User: The target is a DUF960 family protein from Turicibacter sanguinis.

Target sequence: MKRYLTSGVNEKVPIQIQLFCWNEYDKCNQNQESDYLHIFRIEAIQEVVGYKLNIIHEQEQPLYSCSHQINWNSLIDVDKIYIIKQDDYEIMLLAEEY

Starting antibody Fv, numbered sequentially along each chain: VH: EVQLVESGGGLVQPGGSLRLSCAASGFTFDSGGMHWVRQAPGKGLEWVASINTLVGRTSYADSVKGRFTISADTSKNTAYLQMNSLRAEDTAVYYCARRARVSSSSDLFRTYWGQGTLVTVSS VL: DIQMTQSPSSLSASVGDRVTITCRASQSILGDVAWYQQKPGKAPKLLIYSASYLDSGVPSRFSGSRSGTDFTLTISSLQPEDFATYYCQQLRLSRMSLTFGQGTKVEIK

Modelled complex:
Amino acid sequence: MKRYLTSGVNEKVPIQIQLFCWNEYDKCNQNQESDYLHIFRIEAIQEVVGYKLNIIHEQEQPLYSCSHQINWNSLIDVDKIYIIKQDDYEIMLLAEEY
Amino acid sequence: EVQLVESGGGLVQPGGSLRLSCAASGFTFDSGGMHWVRQAPGKGLEWVASINTLVGRTSYADSVKGRFTISADTSKNTAYLQMNSLRAEDTAVYYCARRARVSSSSDLFRTYWGQGTLVTVSS
Amino acid sequence: DIQMTQSPSSLSASVGDRVTITCRASQSILGDVAWYQQKPGKAPKLLIYSASYLDSGVPSRFSGSRSGTDFTLTISSLQPEDFATYYCQQLRLSRMSLTFGQGTKVEIK
């Protein structure tokens, strides 16, 4: 199955975040029923030193939500990413591209 | 400013065909979802079809599957609704709609709508 | 499949009354909910998007809220121009579709 990303993802989403989201998507597909659309919400949390990112992985059917925190040290200007599963490919895109 | 303009409505006989267009302007078109919604006289709002060319996906209401085809030409920022085998119950005002961020710095989305175009299916 | 059930289907009210209209989703939803006003012979007008944000130019007597799967439109003090039909609308992200409530007609008592 081929994996794609949009030019918007390539420009705005750091590779570490892309790989994290793909890994969580893969875990979901292996361990439970998976929806056509997976949502990753990204929230920055100011810390005493640096930042944390709260990344919330969600889908509607079956209902699933799981939060993850990762350490982060730069500004991020993306708040929501989608991964969409099709019959013969998977694509990562920005929320505004949907 | 986001603008959507529908066109192509008119009078057509049952069994006939019509093609609606929805031209988008006022933003950089990056291949987002486009939707058609209709309202029959005296009735509520009914979703008809949606397309996202970036994802390569279309979806249709059961009432129009097999008769209507949604498409888009991203080079023209335009979505289309090809309506075949028209029936009297397809008589409605047809609106196009698009989801977009409220502003480039907003985490909020809203749906922008066109003014509508009237389709009348009558002998 | 997720449905939006709007209630009541109609109501009668007097100017100055507080009016509340509810839409219930049959399951948890991740998409946005919007509210529209429509007067006879006119196109629907967006009032509220993302459950609780007023569209530009909408009077502050309109408000929206969410509690779980219940979405509420409130008019704090009904005005003569508010007699209309109101619709809730949800974008179903996982199905790439829009779902509308059946509508609520607000009439003069």
């Amino acid at each position: 199955m081929k994996r794609y990303l949009t030019s918007g993802v390539n420009e705005k989403v750091p590779i570490q975040i892309q790989l994290f989201c793909w890994n969580e998507y893969d875990k979901c597909n292996q361990n439970q029923e998976s929806d056509y659309l997976h949502i990753f919400r990204i929230e920055a949390i100011q810390e005493v030193v640096g930042y944390k990112l709260n990344i919330i992985h969600e889908q509607e059917q079956p209902l699933y939500s799981c939060s993850h925190q990762i350490n982060w040290n730069s500004l991020i200007d993306v708040d929501k990413i989608y991964i969409i599963k099709q019959d013969d490919y998977e694509i990562m895109l920005l929320a505004e591209e949907y | 400013e986001v603008q959507l303009v529908e066109s192509g409505g008119g009078l057509v006989q049952p069994g006939g065909s019509l093609r609606l267009s929805c031209a988008a302007s006022g933003f950089t078109f990056d291949s987002g979802g486009m939707h058609w919604v209709r309202q029959a006289p005296g009735k509520g709002l009914e979703w008809v079809a949606s397309i996202n060319t970036l994802v390569g996906r279309t979806s249709y209401a059961d009432s129009v599957k097999g008769r209507f085809t949604i498409s888009a030409d991203t080079s023209k920022n335009t979505a289309y609704l090809q309506m075949n085998s028209l029936r009297a119950e397809d008589t409605a005002v047809y609106y196009c709609a698009r989801r977009a961020r409220v502003s480039s710095s907003s985490d909020l989305f809203r749906t922008y709508w066109g003014q509508g175009t009237l389709v009348t299916v009558s002998s | 499949d997720i449905q939006m059930t709007q209630s009541p289907s109609s109501l009668s009210a007097s100017v100055g009354d507080r009016v509340t209209i509810t839409c219930r989703a049959s399951q948890s939803i991740l998409g946005d909910v919007a509210w529209y006003q429509q007067k006879p012979g006119k196109a629907p007008k967006l009032l509220i998007y993302s459950a609780s944000y007023l569209d530009s130019g909408v009077p502050s007597r309109f408000s929206g809220s969410r509690s779980g799967t219940d979405f509420t439109l409130t008019i704090s003090s009904l005005q003569p121009e508010d007699f209309a039909t109101y619709y809730c609308q949800q974008l179903r992200l996982s199905r790439m579709s829009l779902t509308f409530g059946q509508g609520t007609k607000v009439e003069i008592k």

Reply: All structures and outcomes here are computed rather than measured, so real binding may differ.

User: Say we engineer VH N52K into the binder. Is the prediction a gain, a loss, or no real change in binding?

Reply: A large loss, so the starting design remains the running best. In CDR-H2, VH N52 hydrogen-bonds to the backbone of target E97 and Y98. Lysine may be too long for this spot, but the variant cannot be placed reliably, so its contacts are unknown.

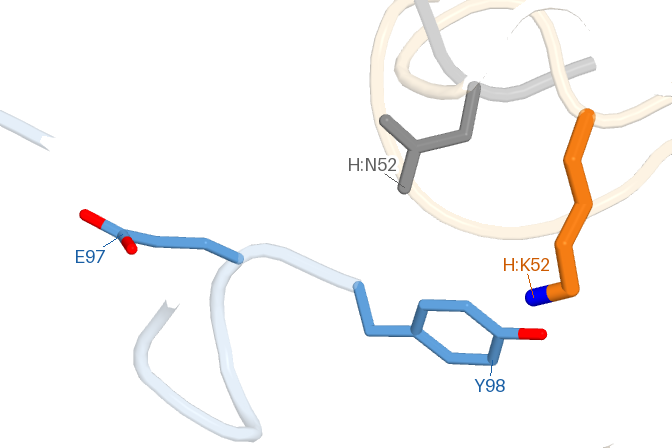
VH N52K beside target E97 and Y98, with the old side chain gray, the new one orange and target residues blue. In every panel, a dashed line is a polar contact in that particular model; the text follows the consensus of the predictions, so the two can differ.

User: What does VH R57K do to predicted affinity?

Reply: It leaves it about the same, and the change is not kept. Either side chain at this CDR-H2 position rests against target Y36. Nearby VH V55 loses a backbone hydrogen bond to target Q86 at no evident cost.

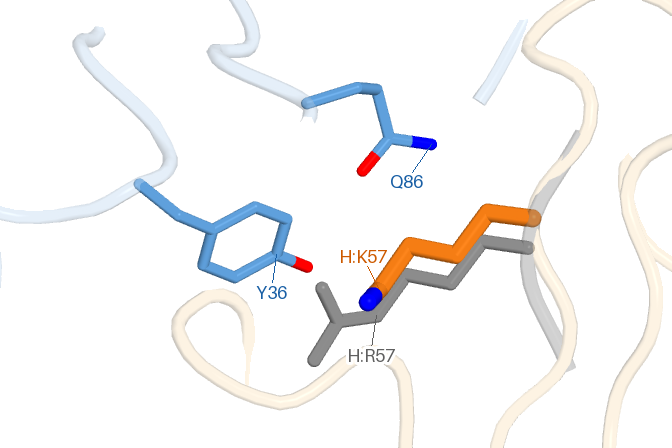
VH R57K with target Y36 and Q86.

User: What is the net effect on modelled binding when the running best takes VL L30A?

Reply: Essentially none, so leucine stays. In CDR-L1, it lies against target I39, E58, Q59 and E60. Alanine keeps only the packing and backbone hydrogen bond with E60, suggesting that leucine's wider reach adds little.

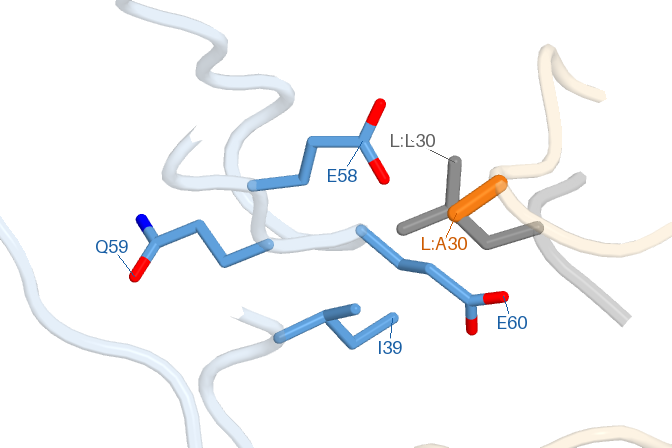
VL L30A with target I39, E58, Q59 and E60.

User: Does VH R101K sacrifice binding strength?

Reply: No, predicted strength is preserved, though the change is not adopted. In CDR-H3, arginine forms salt bridges with target D79 and E96. Lysine keeps the positive charge and the E96 bridge, so the D79 bridge appears dispensable.

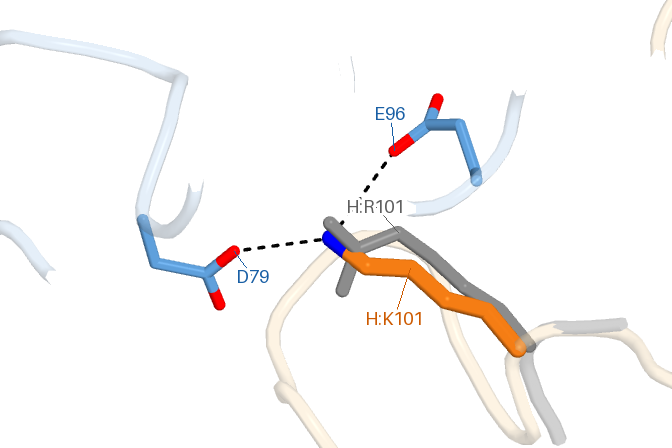
VH R101K with target D79 and E96.

User: Up, down, or flat: how does VH G56Q affect computed binding?

Reply: Flat, so glycine stays. This CDR-H2 residue only grazes target Q86 and Y89. Glutamine merely brushes Y89, its amide finding no hydrogen-bond partner on the target.

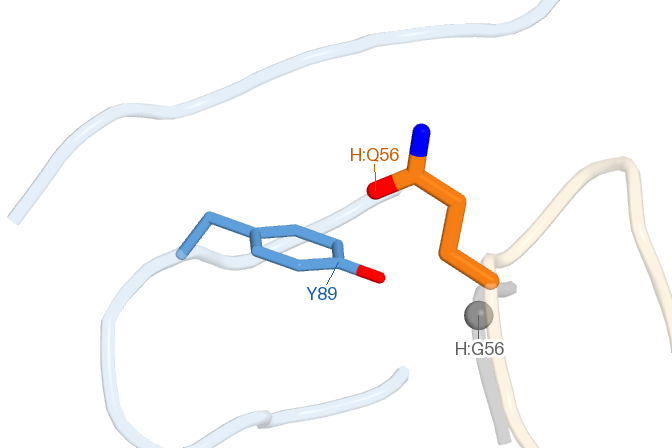
VH G56Q with target Y89.

User: I need a binder at least as good as the running best. Is the VL R92L variant predicted to clear that bar?

Reply: Yes, it surpasses it and becomes the running best. In CDR-L3, arginine makes a salt bridge with target E60 and a hydrogen bond to Q61, whereas leucine packs against both. A nonpolar side chain may cover them without the cost of stripping water from arginine's charge.

Other contacts shift too, leaving the cause uncertain. VH N52, VH D107 and VL L30 gain packing with target Y98, D79 and L63, respectively. VH L54 leaves target T6, and VH V55 and R99 lose hydrogen bonds to target Y89 and A95, respectively.

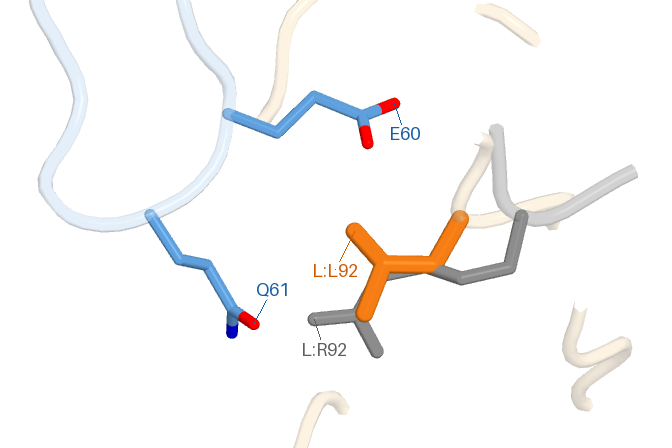
VL R92L with target E60 and Q61.

User: Say we add VH N52V. Gain, loss, or no real change in expected binding?

Reply: A gain, and it is carried forward alongside VL R92L. In the running best, asparagine packs against target Y98 and hydrogen-bonds to its backbone. Valine keeps just the packing. Nearby, VH V55 trades its hydrogen bond to target Q86 for packing, and VH L54 loses contact with target E97. Given the lysine result, a compact, uncharged side chain seems to matter more here than a hydrogen bond.

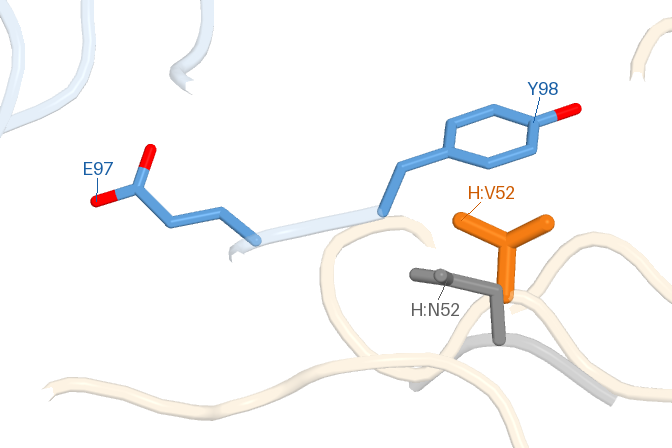
VH N52V with target E97 and Y98.

User: What does VH R101G do to affinity in the predictions?

Reply: It reduces it sharply, so arginine stays. Glycine loses the salt bridges to target D79 and E96 and scarcely reaches E96. Packing elsewhere against target Q86 and Q59 also disappears. Since lysine is tolerated, the likely need is a positive charge reaching E96, although glycine may also loosen the loop.

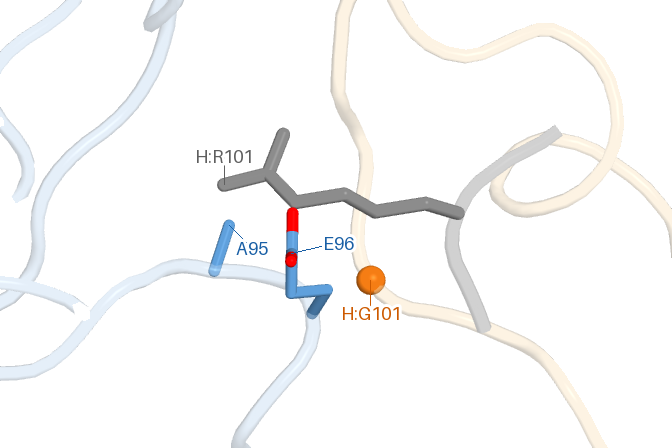
VH R101G with target A95 and E96, the old binder overlaid on the new pose.

User: What net effect is VH F29K expected to have on binding?

Reply: No appreciable effect, and the running best stands. In CDR-H1, phenylalanine hardly meets target E96. Lysine packs against it but forms no salt bridge despite the opposite charges, while VL L30 loses contact with target Q59.

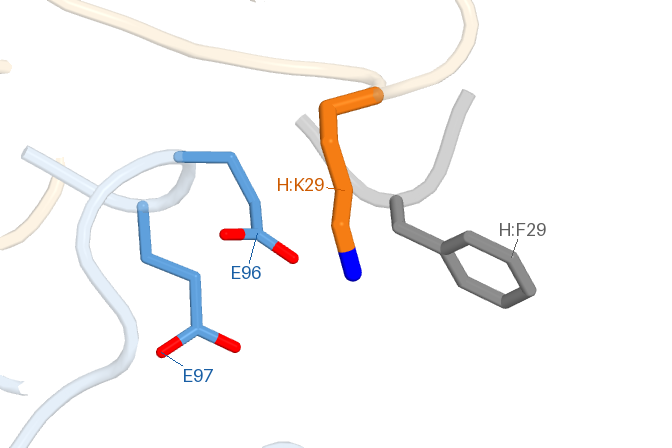
VH F29K with target E96 and E97.

User: Does VL S94T sacrifice binding strength?

Reply: Yes, predicted strength falls, so serine stays. This CDR-L3 serine hydrogen-bonds to target E60 through both side chain and backbone. Threonine keeps those bonds, adds one to target D35, and packs against D35, Y36 and E60. However, VL L92 loses its packing with target Q61, as does VL L93 with target L37. The extra methyl group may unsettle its neighbours.

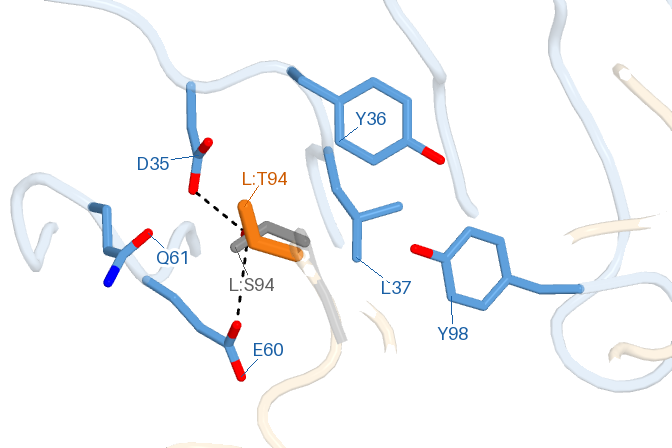
VL S94T with target D35, Y36, L37, E60, Q61 and Y98.

User: Up, down, or flat: where does modelled binding go with VL S94N?

Reply: Down, and the change is dropped. Asparagine keeps the backbone bond to target E60 but replaces serine's side-chain bond with bonds to target D35 and Q61. VL L93 stops packing against target L37 and Y98. As with threonine, a larger residue seems to gain contacts at the expense of the surrounding loop.

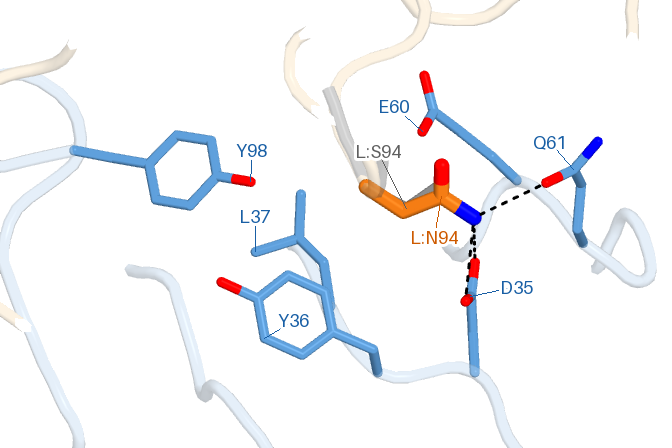
VL S94N with target D35, Y36, L37, E60, Q61 and Y98.

User: Is the VH S31W variant expected to bind at least as well as the running best?

Reply: Yes, it matches it, without replacing it. In CDR-H1, serine skims target E96 and E97, and tryptophan only skims E97. VH F29 gains packing with target E96, but the large new ring finds little surface to cover.

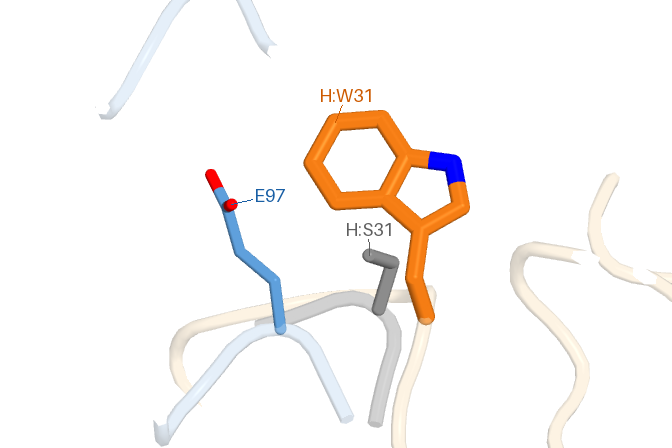
VH S31W with target E97.

User: Say we introduce VL L91F. Gain, loss, or no real change in predicted binding?

Reply: A loss, so leucine stays. In CDR-L3, leucine has only marginal contact with target E60, while phenylalanine packs against target Y98. VH G33 then loses its backbone hydrogen bond with Y98, and VH V55 leaves target I84. New polar contacts from VH to target E97, Q86 and K80 apparently fail to compensate. The ring may disturb how Y98 sits between the chains.

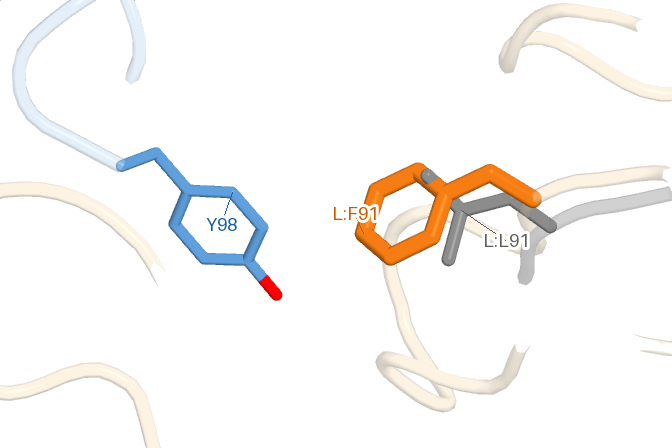
VL L91F with target Y98.

User: What does VL L30F do to computed affinity?

Reply: It leaves it about level, and the change is not kept. Like leucine, phenylalanine covers target E58, Q59, E60 and L63, while VH F29 gains contact with target E96. With alanine also tolerated earlier, size seems to matter little here.

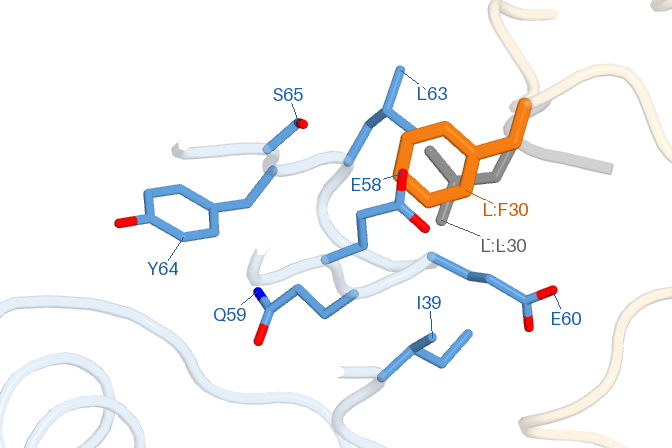
VL L30F with target residues including E58, Q59, E60 and L63.

User: What is the net effect on predicted binding of VH D107T?

Reply: No real effect, so aspartate stays. In CDR-H3, it sits against target D79, which is also negative. Threonine keeps the packing and removes the like-charge pairing, while VL L30 loses contact with target Q59. The contacts do not clearly explain why easing that repulsion brings no benefit.

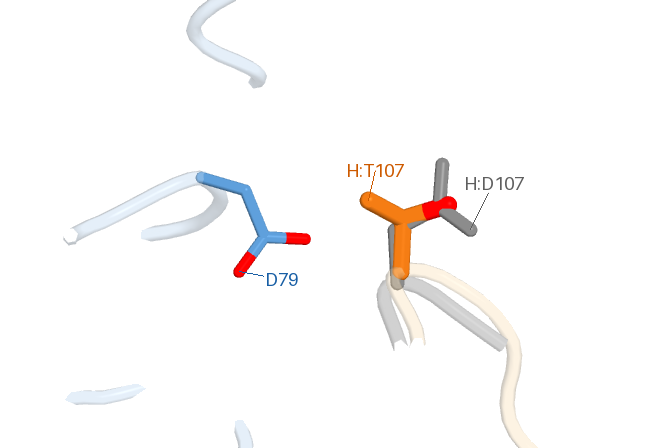
VH D107T with target D79.

User: Which design comes out best overall?

Reply: The variant carrying VL R92L and VH N52V. It is predicted to bind far better than the start, and its interface is modelled with confidence.

Final sequence: VH: EVQLVESGGGLVQPGGSLRLSCAASGFTFDSGGMHWVRQAPGKGLEWVASIVTLVGRTSYADSVKGRFTISADTSKNTAYLQMNSLRAEDTAVYYCARRARVSSSSDLFRTYWGQGTLVTVSS VL: DIQMTQSPSSLSASVGDRVTITCRASQSILGDVAWYQQKPGKAPKLLIYSASYLDSGVPSRFSGSRSGTDFTLTISSLQPEDFATYYCQQLLLSRMSLTFGQGTKVEIK

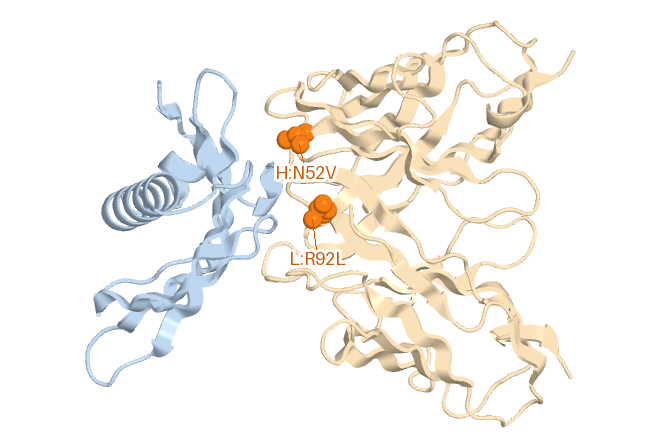
The final complex, with the target pale blue, the binder pale orange, and the VH N52V and VL R92L side chains as orange spheres.

User: What does this target want from a binder?

Reply: The predictions favor a close fit around two patches. At the target's C-terminal end, Y98 takes backbone hydrogen bonds from VH G33 and VL L93, and nonpolar packing from VH V52, VL L93 and VL M96. VH 52 does best with compact valine, and VH 101 appears to need a long, positive side chain reaching target E96. VH F109 covers target A95 and E96, and VH R99 hydrogen-bonds to target Y82, though no variant tests either.

At target E60 and Q61, the predictions favor leucine over arginine at VL 92 and a small serine at VL 94. The substitutions tried at VH 29, 31, 56, 57 and 107 and at VL 30 make little difference.

The predictions argue against lysine at VH 52, glycine at VH 101, and extra bulk at VL 91 or 94, where new contacts seem to displace more useful ones.